Side-chain replacements in a minibinder against a Rhodanobacteraceae host attachment protein

Target sequence: MSNTWILVADAARARLFELTRKGADPAEIACYSYPEGRSPGREQDHGRLPRVQESNSPSRHAIEPRTSLRDKHAHRFADTLSAVVQQGRQDGCYDKLILMGPPRFLGVLHDSLDEQTAARVVGEVRNDLLTLTPAQLRTHLPA

Starting binder sequence: SSEAEALFEEYKKEFQKLDTTNAMILMLRAFRKFKEKGLYNEEIYRLLNEQHQEAISREYRRRWQ

Backbone model:
Amino acid sequence: MSNTWILVADAARARLFELTRKGADPAEIACYSYPEGRSPGREQDHGRLPRVQESNSPSRHAIEPRTSLRDKHAHRFADTLSAVVQQGRQDGCYDKLILMGPPRFLGVLHDSLDEQTAARVVGEVRNDLLTLTPAQLRTHLPA
Amino acid sequence: SSEAEALFEEYKKEFQKLDTTNAMILMLRAFRKFKEKGLYNEEIYRLLNEQHQEAISREYRRRWQ
């Protein structure tokens, strides 16, 4: 079987495409959204809260920074996406894998892949292309 | 088609017991099965995506609440 999967992703969203014929538009086969942590409005502990906890003495240490939460969620999302594409390889769904997304996220994602799945990567596009149509994505594929 | 509905209901039951990663994998396996049977269309795609998103939301509530 000669299938290519194209994973277009950033730290919170992913679109997975399948390309079975050279020159055709990729077909979107899955769309994933990973919920971010708390919303900005809830950071003030409303309602009540902010409680932060405890007595925090300086208290500010009791609240996890928003940047740290985004990093934690990004790694968890990358691990999940890696498991998905690793299972797709084991199931024989594709021979070639193309990764597209911001460079930092692609690095986290690539580090999460096992060696056999990483060996199927035939191209990377280091841009955020999540909003492109299939026809536009086709123009960014490696030759 | 009633064949597509029956197959979707079988997958829906499996989605209800899965964590996020396994729900996302099941979605891809379901997609492949629907395509093999010639039953895939935009409505089935949308319904399958709803199932994995429900699994993600359920795990998020359990883990972060």

The target was the Rhodanobacteraceae protein required for attachment to host cells, or possibly one domain of it. The site combined strand residues, including Trp5, Leu16, Glu18 and the stretch from Glu28 to Ser33, with a helical face bearing Arg76, Thr80, Val84, Gln87 and Asp91. The 65-residue binder met this surface with its second and third helices. All structures and binding effects described here were computed, and none was measured. Each design was made from, and compared with, the best one so far, called the working design.

Design 1, M24H+R32A+E59M, gave a large predicted loss. In the binder's second helix, Met24 had rested against target Tyr32, Thr80 and Val84, and Arg32 against target Cys93, while Glu59 in the third helix had grazed target Arg76. The variant could not be placed reliably on the target. Polar histidine may have suited the largely nonpolar methionine site poorly, but the three effects could not be separated.

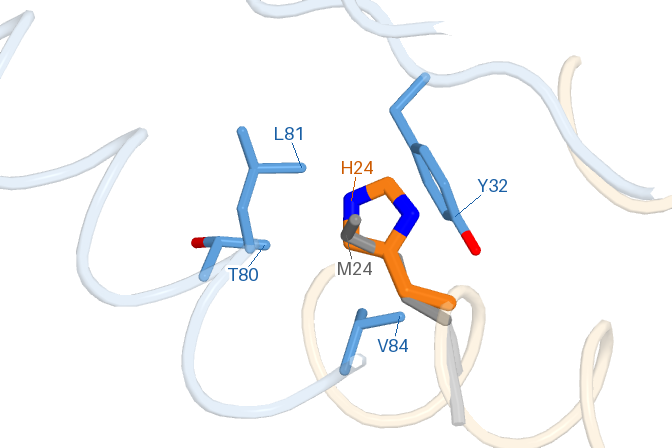
M24H beside target Tyr32, Thr80, Leu81 and Val84, with the old side chain gray, the new one orange and target residues blue. The close-ups each come from a single predicted structure, whose polar contacts are dashed; the text follows the consensus of the predictions, so the two can differ.

In design 2, E59V, predicted affinity decreased. No dependable binding arrangement emerged, and the marginal contact of binder Glu59 with target Arg76 explained little. Removing a negative charge near that arginine, or introducing a residue less suited to helices, may have contributed.

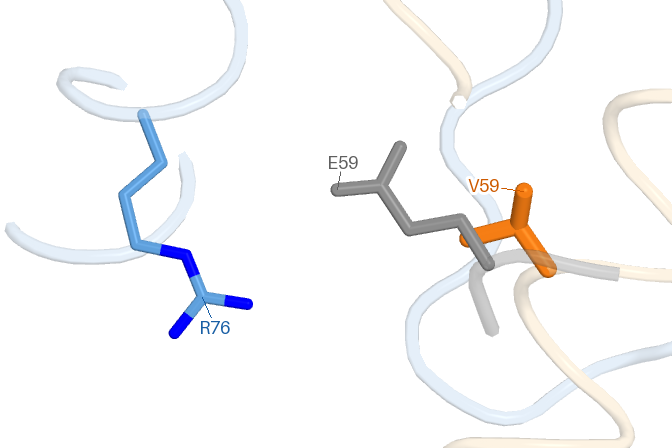
E59V beside target Arg76.

Design 3, I25T+Y40V+Y45V, was far less likely to bind, by the model. Binder Ile25 had lain against target Val84 and Gln87. Binder Tyr45, in the third helix, had covered target Glu28 and Ala30 and hydrogen-bonded to Glu28 and the Cys31 backbone, whereas the binder's loop residue Tyr40 had no consistent partner. The new complex was uncertain, but shrinking two interface side chains together plausibly removed useful packing.

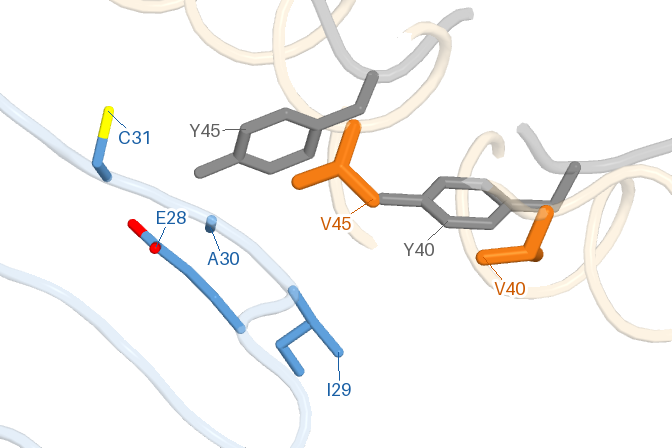
Y45V and Y40V, with target Glu28 through Cys31.

With F31Y, in design 4, the modelled interface improved. In the binder's second helix, Tyr31 kept the phenylalanine's contact with target Ile29 and added a hydrogen bond to target Glu18, whose carboxylate is a natural partner for a hydroxyl. Elsewhere, binder Arg32 gained a bond to the target Asp91 backbone, while binder Tyr45 lost its bond to target Cys31. The added polar contact probably accounted for the gain, and F31Y was carried forward.

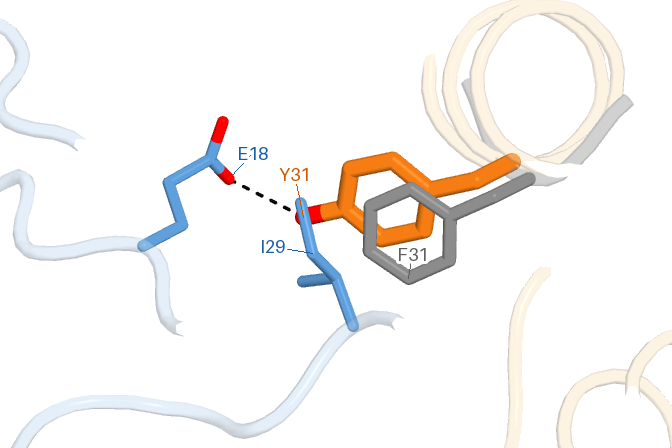
F31Y beside target Glu18 and Ile29.

Design 5, M24V, was predicted to be very harmful. Binder Met24 had contacted target Tyr32, Thr80 and Val84, with its backbone also bonding to Tyr32; with valine, the binder had no reliable placement. This isolated replacement suggested that a short, branched side chain, although hydrophobic, could not fill the space reached by flexible methionine.

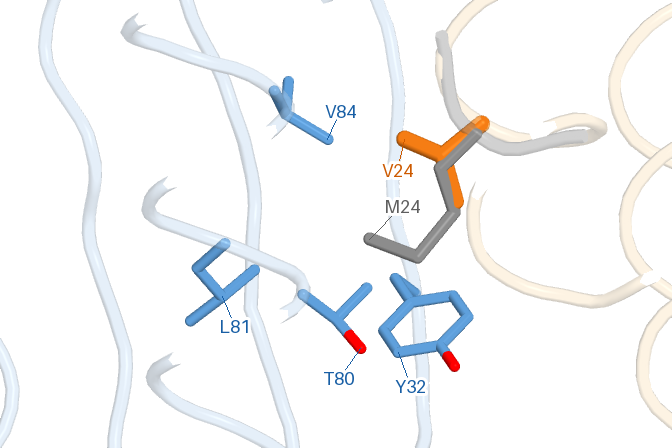
M24V beside target Tyr32, Thr80, Leu81 and Val84.

Q65H, in design 6, was predicted to be harmless. Neither residue at the binder's C terminus engaged the target consistently, and the working design kept glutamine.

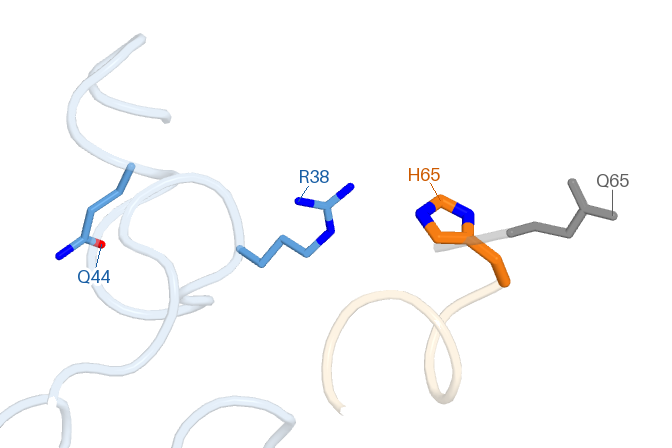
Q65H with target Arg38 and Gln44.

Design 7, Q53T, left predicted affinity about the same. Gln53, in the binder's third helix, had hydrogen-bonded to the target Ser33 backbone, whereas threonine made no lasting contact. That bond was apparently dispensable, or was offset by new packing of binder Tyr45 against target Glu28 and binder Ile56 against target Pro35. The replacement was not kept.

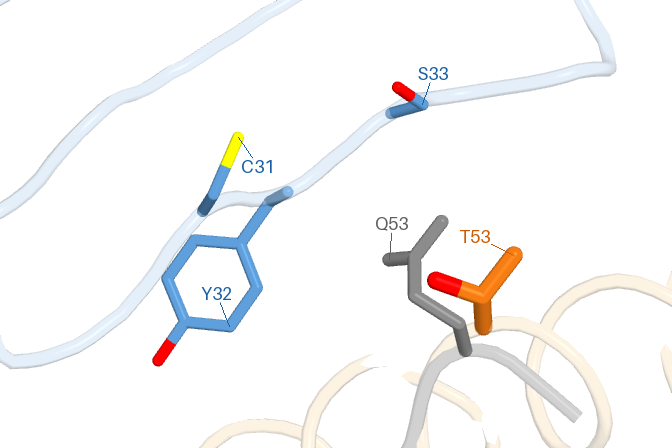
Q53T beside target Cys31, Tyr32 and Ser33.

Y31N, in design 8, produced neither a predicted gain nor a loss. Binder Asn31 exchanged the tyrosine's bond to target Glu18 and packing against Ile29 for a hydrogen bond to the Ile29 backbone. One polar attachment seemed able to stand in for another, even without an aromatic ring. The working design retained Tyr31.

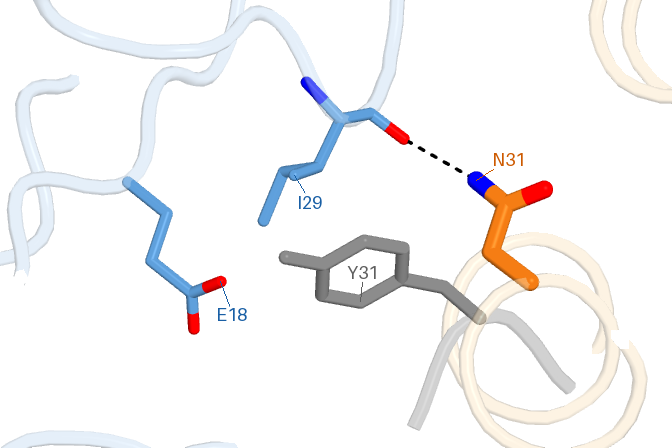
Y31N beside target Glu18 and Ile29.

In design 9, T21I+R32W+Y60F, predicted affinity decreased sharply. Binder Thr21 had hydrogen-bonded to target Thr80, binder Arg32 to the target Asp91 backbone, and binder Tyr60 to target Ser39. The replacements removed both hydroxyls and the arginine's charged group, which may have cost these bonds. No trustworthy complex was obtained, and no single replacement could be blamed.

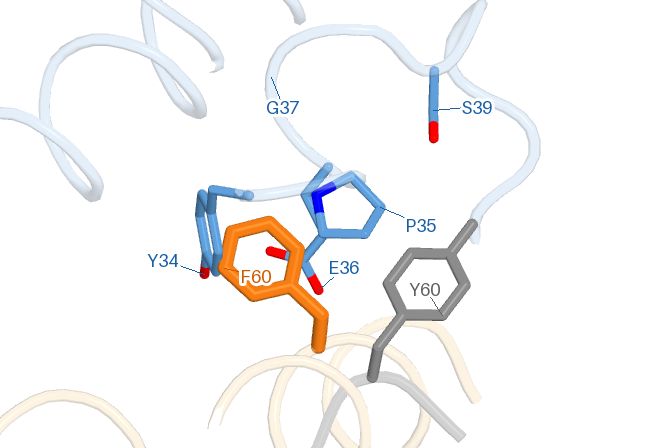
Y60F, with the variant laid onto the working design's pose, beside target Tyr34 through Gly37 and Ser39.

Design 10, H52V, gave a large predicted gain. His52, in the binder's third helix, had touched target Tyr32 and hydrogen-bonded to the Cys31 backbone. Valine kept only the Tyr32 contact, but binder Asn49 took over the backbone bond, and binder Tyr45 gained packing and a hydrogen bond with target Glu28. Binder Met24 lost its backbone bond to target Tyr32. A compact, nonpolar residue may have fitted better against the aromatic ring and let its neighbours settle along the strand. H52V joined the working design.

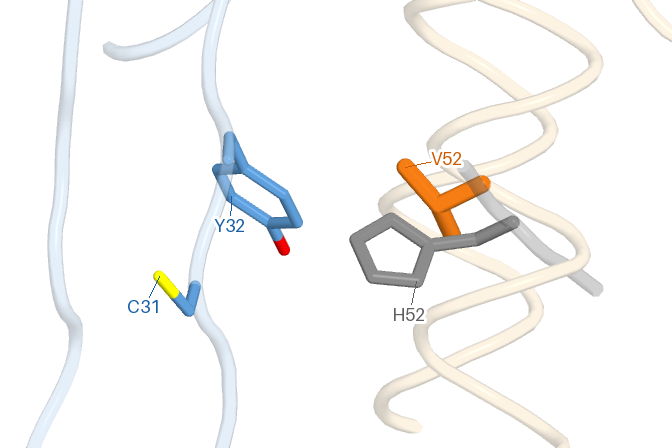
H52V beside target Cys31 and Tyr32.

Design 11, Y45L, was about as likely to bind as the working design, by the model. Binder Leu45 still touched target Ile29 but gave up Ala30 and Glu28, including the hydrogen bond, while binder Asn49 gained a bond to the target Ile29 backbone. The tyrosine hydroxyl therefore appeared unnecessary here. Leucine was not adopted.

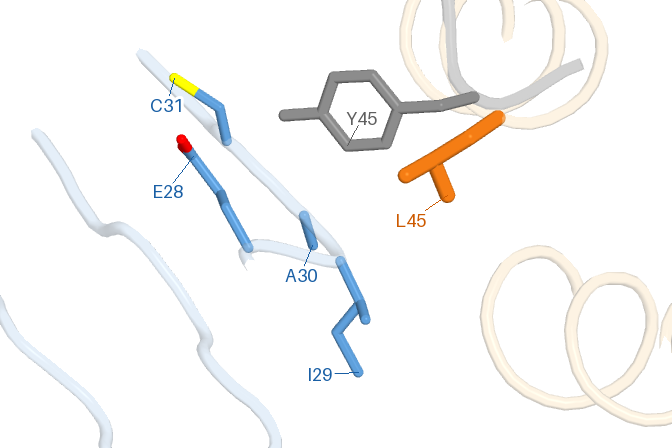
Y45L beside target Glu28 through Cys31.

Y45F+S57E+W64N, in design 12, was predicted to be helpful. Binder Phe45 preserved the packing against target Glu28, Ile29 and Ala30 without the hydrogen bond. Further along the third helix, Glu57 brushed target Pro35, where serine had made no regular contact, and Asn64 lightly touched target Glu36, whereas tryptophan had rested on target Leu69. Binder Gln53 gained packing against target Ser33, and binder Ile56 against target Tyr32 and Pro35, although binder Glu59 lost a salt bridge to target Arg76. Closer seating of the helix may have explained the result, which could not be credited to one replacement. All three were carried forward.

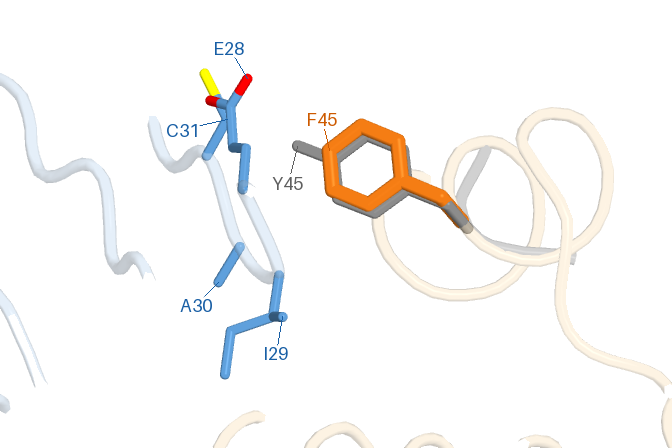
Y45F beside target Glu28 through Cys31.

With M27Y, in design 13, the modelled interface deteriorated greatly. Met27, in the binder's second helix, had lain against target Ala30 and Tyr32. Tyrosine contacted target Ile29 and Ala30 and bonded to the Ile29 backbone, but no longer touched Tyr32. The rigid ring probably fitted this space poorly, at a cost the new bond did not repay.

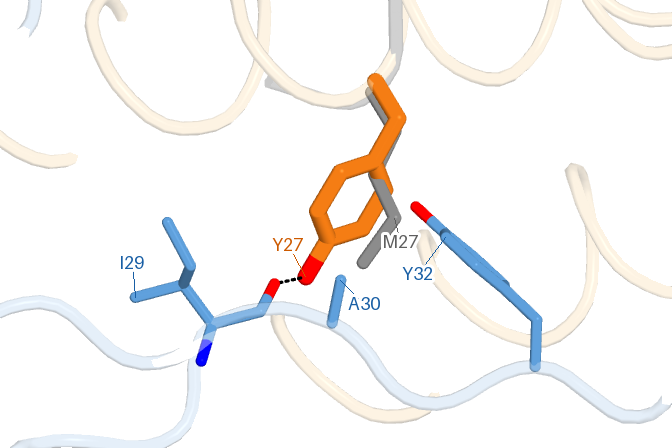
M27Y beside target Ile29, Ala30 and Tyr32.

Design 14, F45L+N49Q+Y60R, resulted in a predicted loss. Binder Gln49 reproduced the asparagine's contacts with target Cys31, but binder Leu45 kept only target Ile29, and binder Arg60 kept target Glu36 while losing Pro35. Binder Ile56 also lost its contacts with target Tyr32, Tyr34 and Pro35. Since leucine had been tolerated earlier, reduced packing around Pro35 was a plausible cause, though not an isolated one.

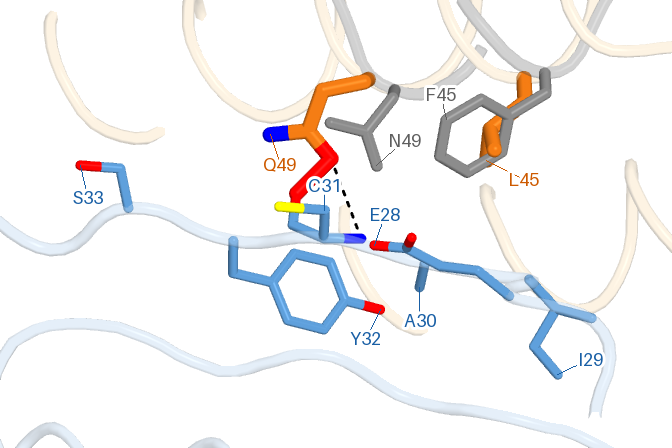
N49Q and F45L beside target Glu28 through Ser33.

For design 15, M24Q+I25M+Y60M, predicted affinity decreased markedly. Binder Gln24 formed hydrogen bonds to target Tyr32 and the Ile29 backbone but lost Thr80. Binder Met25 traded target Val84 for Gly88, and binder Met60 touched target Tyr34 instead of Pro35 and Glu36. The salt bridge from binder Arg29 to target Asp91 disappeared, as did contacts of binder Met27 and Leu28 with target Ala30 and Leu16, respectively. Together, the replacements seemed to unsettle the second helix.

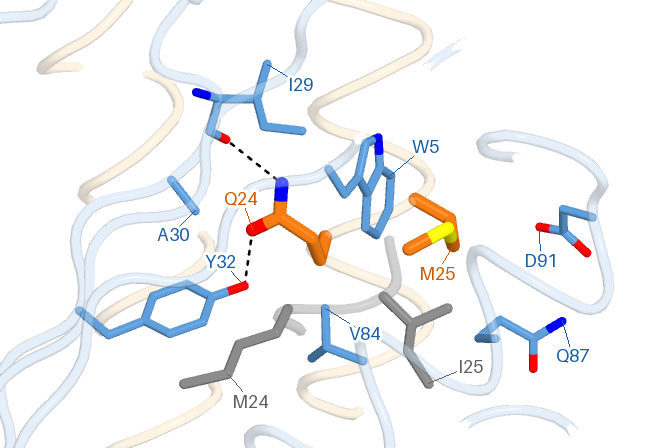
M24Q and I25M with target residues including Ile29, Tyr32, Val84 and Gln87.

Q53N, in design 16, was predicted to be neutral. The shorter amide on the binder lost its packing against target Ser33 but hydrogen-bonded to the backbones of both Ser33 and Cys31. The exchange brought no evident advantage, and Gln53 stayed.

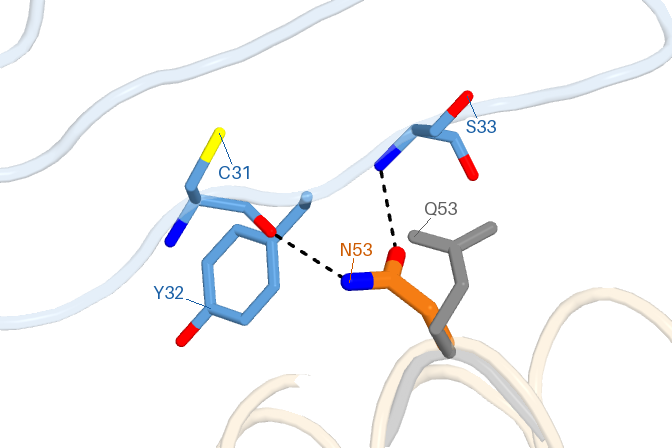
Q53N beside target Cys31, Tyr32 and Ser33.

Design 17, M24R+M27A+F45I, was much less likely to bind, by the model. Binder Arg24 kept the methionine's packing partners and bonded to the target Ser33 backbone, while binder Gln53 lost its hold on that serine. Binder Ala27 no longer reached target Ala30 or Tyr32, and binder Ile45 touched only target Ile29. Both lost packing and a charge in nonpolar surroundings may have contributed.

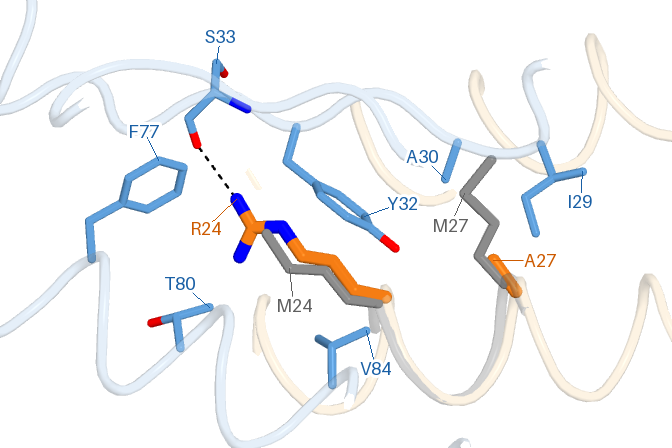
M24R and M27A with target residues including Ala30, Tyr32, Ser33, Thr80 and Val84.

Y31F, in design 18, was predicted to be harmful. Binder Phe31 still lay against target Glu18 and Ile29 but could not hydrogen-bond to the glutamate. This reversal of design 4 supported the inference that the hydroxyl itself was useful.

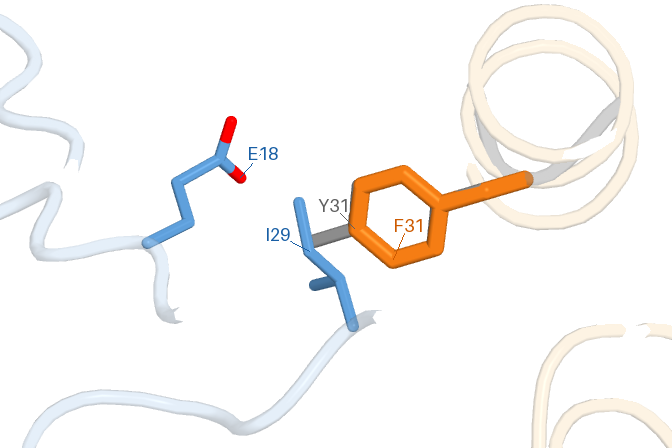
Y31F beside target Glu18 and Ile29.

With K13A, in design 19, predicted affinity was essentially unchanged. Neither lysine nor alanine at this position in the binder's first helix engaged the target, and the replacement was not kept.

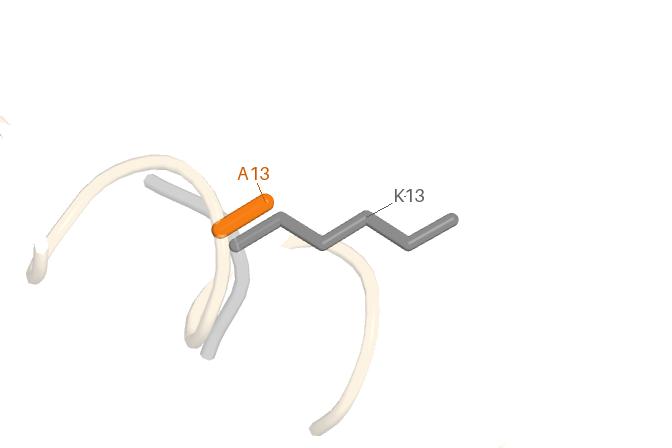
K13A, with no target residue near enough to be drawn.

The best design overall was design 12, which carried F31Y+Y45F+H52V+S57E+W64N relative to the start and was far more likely to bind, by the model. Its interface was predicted with confidence.

Final binder sequence: SSEAEALFEEYKKEFQKLDTTNAMILMLRAYRKFKEKGLYNEEIFRLLNEQVQEAIEREYRRRNQ

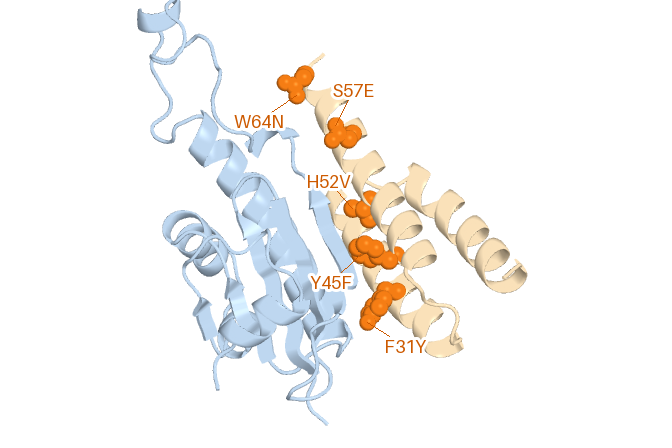
The final complex, with the target pale blue, the binder pale orange and side chains that differ from the start as orange spheres.

The predictions favored a hydrophobic core on the binder's second helix, with flexible methionines at positions 24 and 27 against target Tyr32 and its surroundings. Binder Ile25 extended this core to target Val84, and binder Leu28 to target Trp5, Leu16 and Ile29, while binder Arg29 and Arg32 engaged target Asp91, although none of these four was tested alone. Binder position 31 did best with a side chain able to hydrogen-bond, either tyrosine or asparagine.

On the binder's third helix, the predictions favored compact, nonpolar valine at position 52 and accepted tyrosine, phenylalanine or leucine at 45. The best design also had an amide at 49 facing the target Cys31 backbone, and binder Ile56 and Tyr60 around target Pro35. Binder positions 13, 53 and 65 tolerated the replacements tried. The predictions argued against valine at 24 or 59, tyrosine at 27 and phenylalanine at 31 and, less certainly, against polar or charged residues at 24. Added hydrogen bonds did not rescue predicted affinity in designs that gave up core packing.